Our target is an acyl-CoA thioesterase from Entamoeba, or possibly one domain of it: MTKEQIKLVKMVDLNPSSHLFAGTAASWFIEESYLCAYANYTENHFVCKAVKEMEIMKPINLGDVLKFSGVCKTGKTSVTVTMTVTRKEEVVMRGVVVFVNIDANGKPAPLCFGDNPQ

Our starting binder is a 74-residue minibinder: SIESYKLSSKIAAKISSYLSYKNNKAFSNRKDALKEFAKLAEEKPEEKTEKLIEKLKKADTFDDLEEAFEEFLS

The site takes in a target strand carrying K73 and T74, the adjoining loop at G75 and K76, and a stretch from P110 to D115. The binder meets it with helices 1 and 4 and two loops. Every structure and binding effect here is computed, and none is measured. Each candidate is built on the best design so far, the incumbent, and compared with it.

The thing to know about D60->R is that it greatly strengthens the predicted interaction. This binder loop residue makes a backbone-to-backbone hydrogen bond with target F113 both before and after, so the contacts don't explain the gain. Trading a negative charge for a positive one may suit the surroundings, but that is an inference. We carry R60 forward.

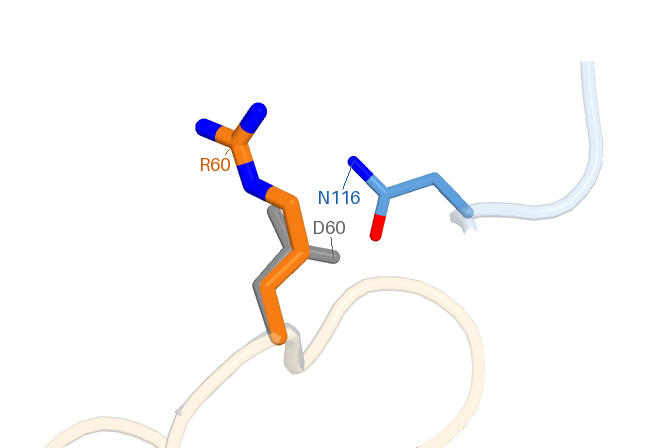
D60->R is shown near target N116, with the old side chain gray, the new one orange and the target blue. The close-ups each come from a single predicted structure, whose polar contacts are dashed; a bond that most other predictions lack is treated as absent in the text.

N24->Q is predicted to impair binding, and badly. In its binder loop, asparagine hydrogen-bonds to target K73, whereas glutamine only grazes it. Binder S17 gains a hydrogen bond to target T74, but binder S20 loses one, and binder F62 loses its packing against target L111. The same amide, one carbon farther out, seems to fit poorly. We keep N24.

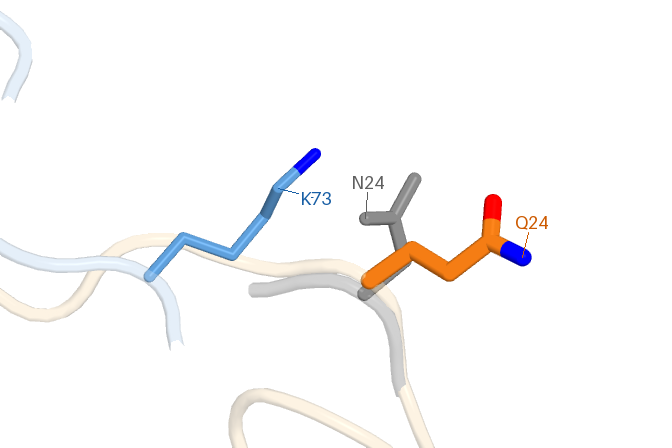
N24->Q is shown beside target K73.

The S20->R variant is expected to bind far less avidly than the incumbent. This helix 1 serine hydrogen-bonds to both the backbone and the side chain of target T74. With arginine, the binder cannot be placed reliably on the target. Presumably a long, charged side chain cannot stand in for a small hydroxyl at such close quarters, and S20 stays.

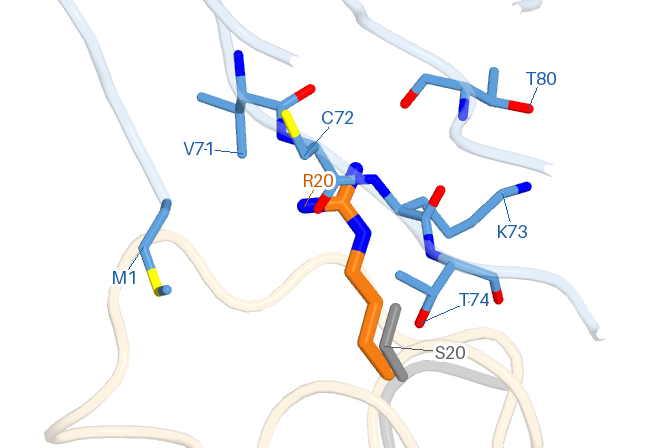
S20->R is laid onto the incumbent's pose, among target residues including K73 and T74.

If we make K14->Q/K57->R, we expect the binder to hold about as strongly as before. Glutamine in helix 1 rests against target F113 as lysine does, while position 57, in helix 3, gives up a faint touch on target P117. Elsewhere, binder K10 reaches target F113 and binder R30 bonds to the backbone of target N40, but binder F62 stops packing against target L111. The incumbent stands.

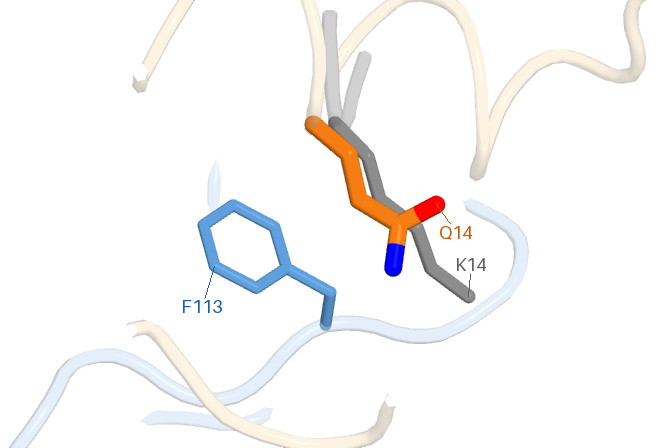
K14->Q is shown beside target F113.

As for R30->D/T61->I, the prediction is much looser binding. In the incumbent, R30 of helix 2 lies against target M1, and the loop residue T61 skims target P110 through F113. The candidate has no dependable bound arrangement. One mutation shortens a side chain and reverses its charge, the other replaces a hydroxyl with hydrocarbon, and either could be responsible. We take neither.

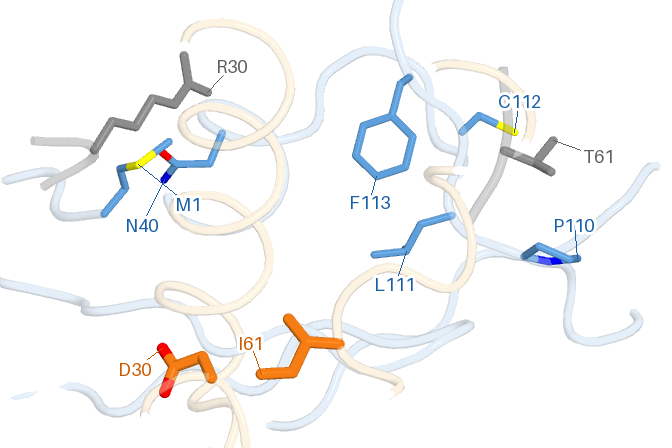
R30->D/T61->I is laid onto the incumbent's pose, with target M1, N40 and P110 through F113.

Change Y21->E, and the modelled hold becomes far looser. The helix 1 tyrosine lies across target G75 and K76, and its backbone bonds to that of target T74. You might expect glutamate to welcome a nearby lysine, yet no convincing complex emerges. A charge is apparently no substitute for the ring's broad surface, so Y21 remains.

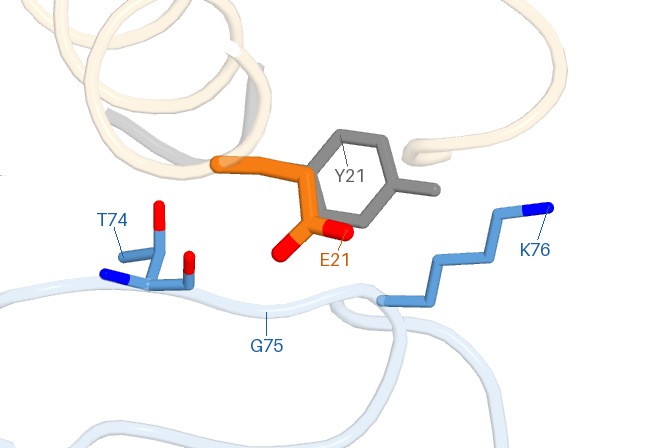
Y21->E is shown with target T74, G75 and K76.

What to know about K58->L is that it leaves the predicted interaction essentially alone. Neither lysine nor leucine at this helix 3 position keeps up any contact with the target, so the added hydrophobic surface seems to have no partner there. The incumbent keeps its lysine.

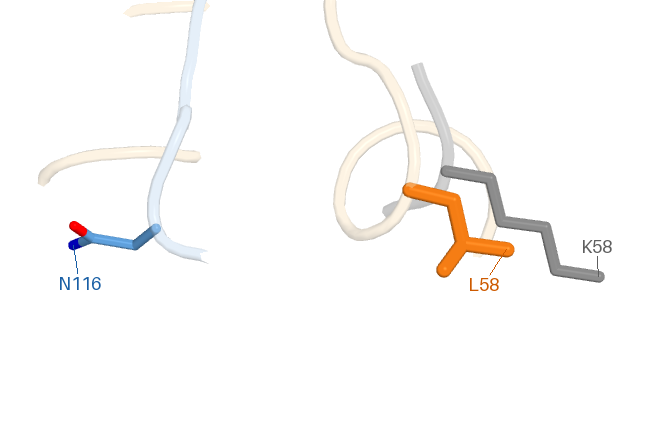
K58->L is shown with target N116.

S17->N/Y21->E is predicted to impair binding severely. Binder S17, a helical turn from Y21, nestles against target T74 and F113 and has a backbone hydrogen bond to T74. With both mutations, the binder's placement is uncertain. Since Y21->E is already very damaging alone, we learn little about asparagine at 17, and we leave the pair behind.

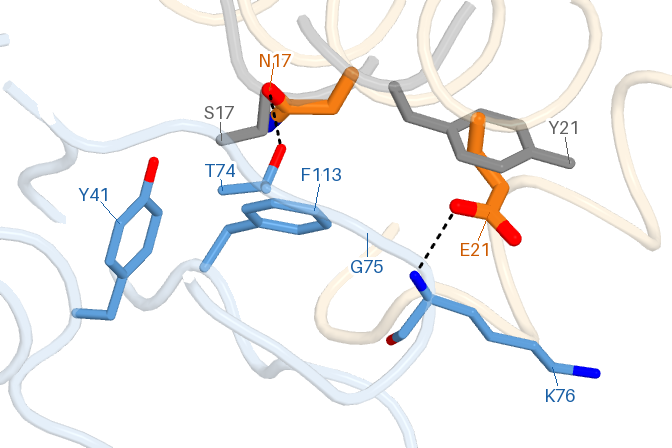
S17->N/Y21->E is shown with target Y41, T74, G75, K76 and F113.

The Y21->S variant is expected to bind much less avidly than the incumbent. Serine offers a hydroxyl, as tyrosine does, but has no ring to spread over target G75 and K76, and no trustworthy pose results. Because serine is neutral, glutamate's charge is unlikely to be the whole problem at this position.

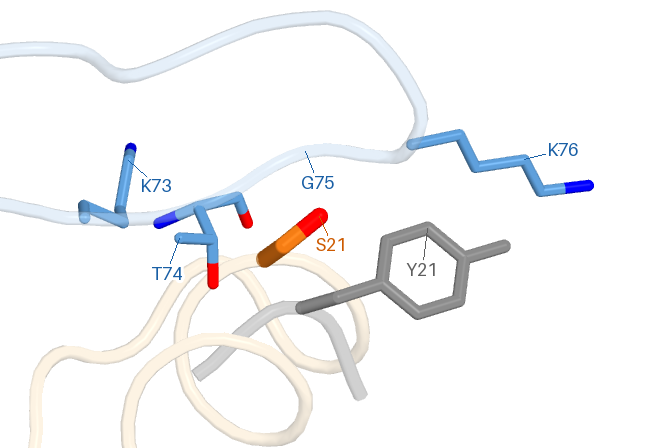
Y21->S is laid onto the incumbent's pose, beside target K73 through K76.

If we make Y21->Q instead, binding is expected to be far weaker. Glutamine is neutral and reaches farther than serine, yet the binder again finds no settled position. Taken together, glutamate, serine and glutamine suggest that the patch at target G75 and K76 wants a large, flat side chain. We stay with tyrosine.

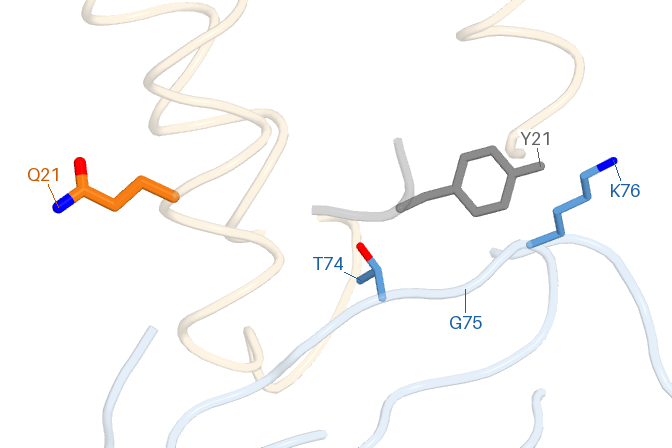
Y21->Q is laid onto the incumbent's pose, beside target T74, G75 and K76.

Regarding T61->L/D63->L, the computed binding is much looser. Binder T61 brushes the target's P110 to F113 loop, and binder D63, in helix 4, leans on target P110. With two leucines, we have no reliable complex to inspect. Threonine and aspartate often stabilize the start of a helix, which could matter here, but we cannot apportion the blame. Both mutations are dropped.

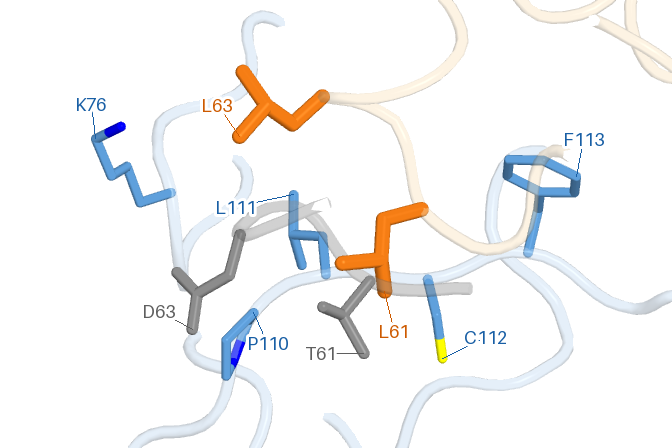
T61->L/D63->L is shown with target K76 and P110 through F113.

Change A13->L, and the predicted hold tightens. Alanine at this helix 1 position makes no lasting contact with the target, whereas leucine reaches target M1, Y41 and F113. A methionine and two aromatic rings are good company for a branched hydrocarbon, so leucine plausibly fills hydrophobic space that alanine leaves empty. L13 joins R60 in the incumbent.

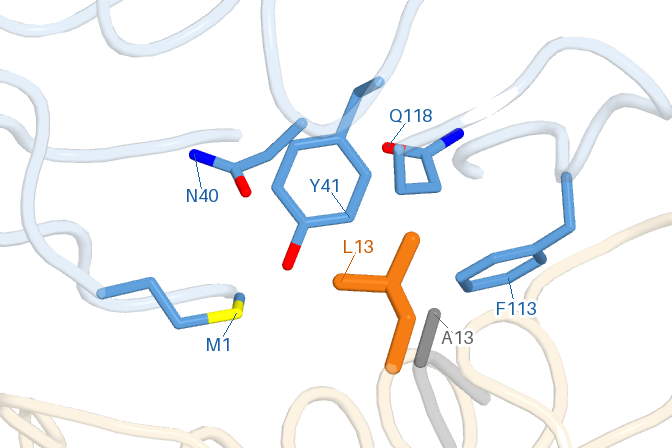
A13->L is shown among target M1, N40, Y41, F113 and Q118.

The point about N24->Q/L65->F is that it sharply weakens the modelled interaction. In the incumbent, N24 bonds to target K73, and L65 of helix 4 sits against target F113. The candidate cannot be positioned with confidence. Phenylalanine might crowd the target's ring, but N24->Q has already done heavy damage alone, so we cannot judge L65->F separately. Neither is kept.

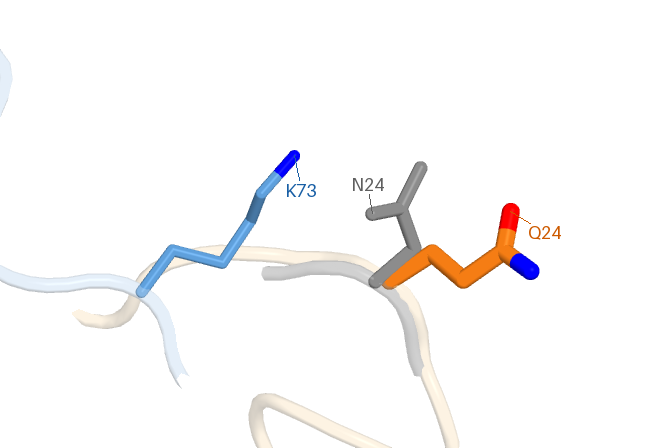
N24->Q is laid onto the incumbent's pose, beside target K73.

I11->D/S17->T is predicted to improve binding. Both sit in helix 1, where position 11 has no steady target contact before or after. Threonine at 17 retains serine's hydrogen bonds to target Y41 and T74 and its contact with target F113, and adds packing against Y41 and T74. Meanwhile, binder L13 and F62 lose their packing against target F113 and L111, respectively. Threonine's extra methyl is a tempting explanation, though no candidate isolates it. Both mutations enter the incumbent.

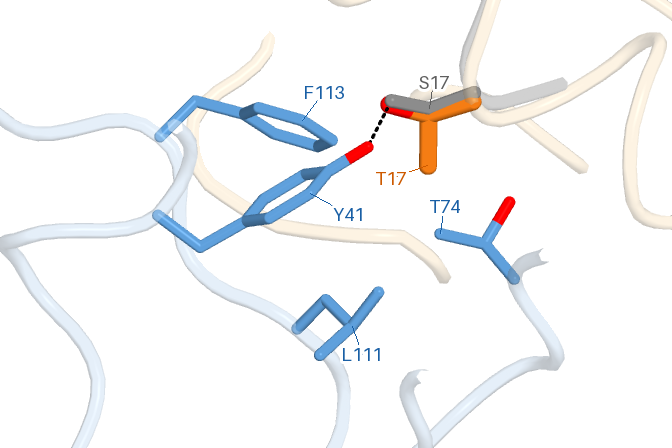
S17->T is shown with target Y41, T74, L111 and F113.

The K14->G variant is expected to bind less avidly than this new incumbent. Lysine lies against target F113, which glycine hardly reaches. Binder A59 picks up contact with that ring, but binder T17 loses it, binder L13 leaves target N40, and binder Y21 loses its backbone bond to target T74. Glycine may both remove packing surface and loosen helix 1. We keep K14.

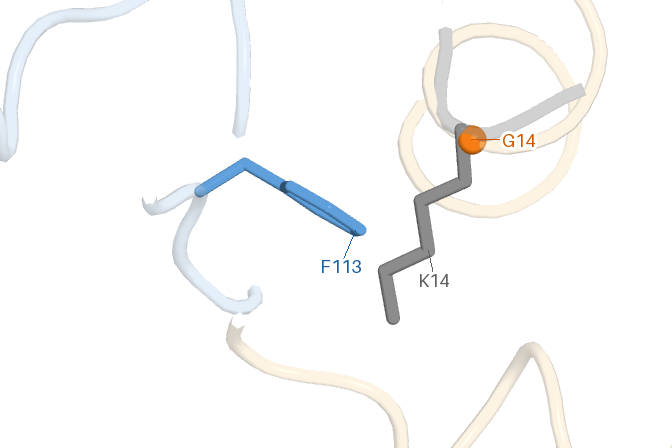
K14->G is shown beside target F113.

If we make D63->N, the binder is predicted to hold just about as strongly. Asparagine rests on target P110 as aspartate does, suggesting that this helix 4 contact does not depend on a negative charge. The incumbent is unchanged.

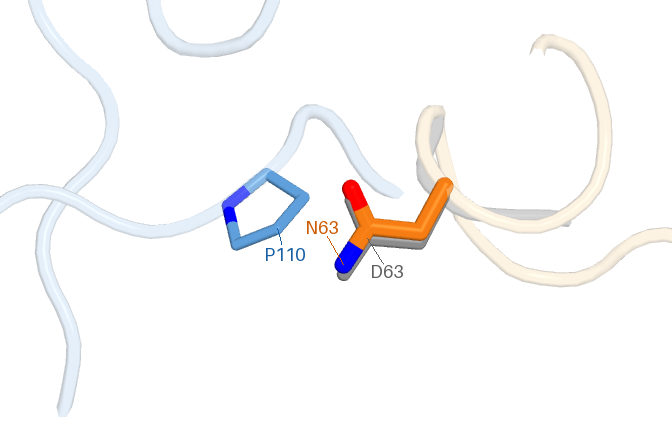
D63->N is shown beside target P110.

As for A26->I, the prediction is looser binding. Either residue at this binder loop position touches target V71 and K73, but with isoleucine, binder S28 loses its backbone pairing with target T2. The extra bulk may nudge the loop out of place without finding a new partner. A26 stays.

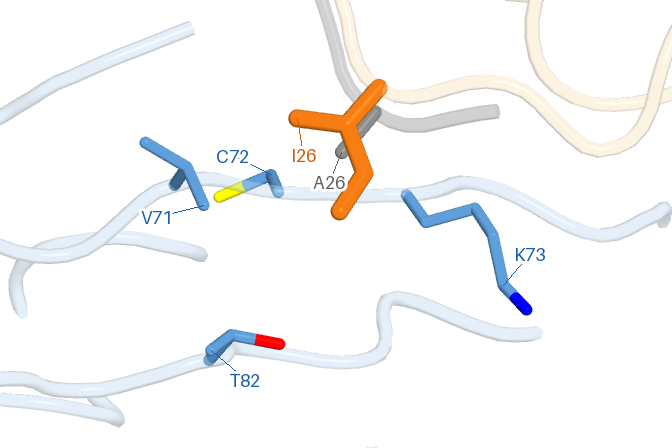
A26->I is shown with target V71, C72, K73 and T82.

The best design overall therefore carries I11->D/A13->L/S17->T/D60->R. Its interface is modelled with confidence, and its predicted binding is far better than the start's.

Here is its sequence: SIESYKLSSKDALKISTYLSYKNNKAFSNRKDALKEFAKLAEEKPEEKTEKLIEKLKKARTFDDLEEAFEEFLS

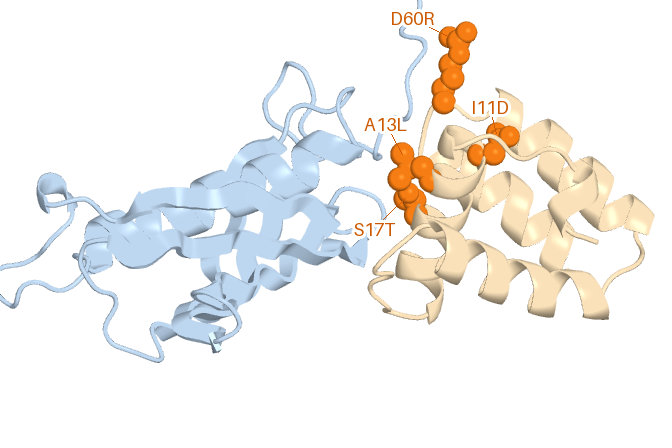
The final complex is shown with the target pale blue, the binder pale orange and the side chains that differ from the start as orange spheres.

So what does this target want? Along binder helix 1, the predictions favor a hydrophobic leucine at 13 against target M1, N40 and Y41, and a side chain at 14 long enough to meet target F113. They favor small hydroxyl residues at 17 and 20 around target T74, and tyrosine at 21 over target G75 and K76. In the following binder loop, they favor a short amide at 24 for target K73 and a small residue at 26, with the backbones of binder F27 and S28 paired to target M1 and T2.

Across the interface, they prefer arginine to aspartate at binder position 60. The best model also has binder R30 against target M1 and N40, binder F62 and L65 against target K76 and F113, respectively, and a salt bridge from binder E66 to target K76, although none of these is tested alone.

On the binder, the predictions argue against extra bulk at 20, 24 or 26, glycine at 14, and losing the ring at 21. They also counsel caution with larger hydrophobic residues at 61, which appear only in paired mutations and fare poorly both times.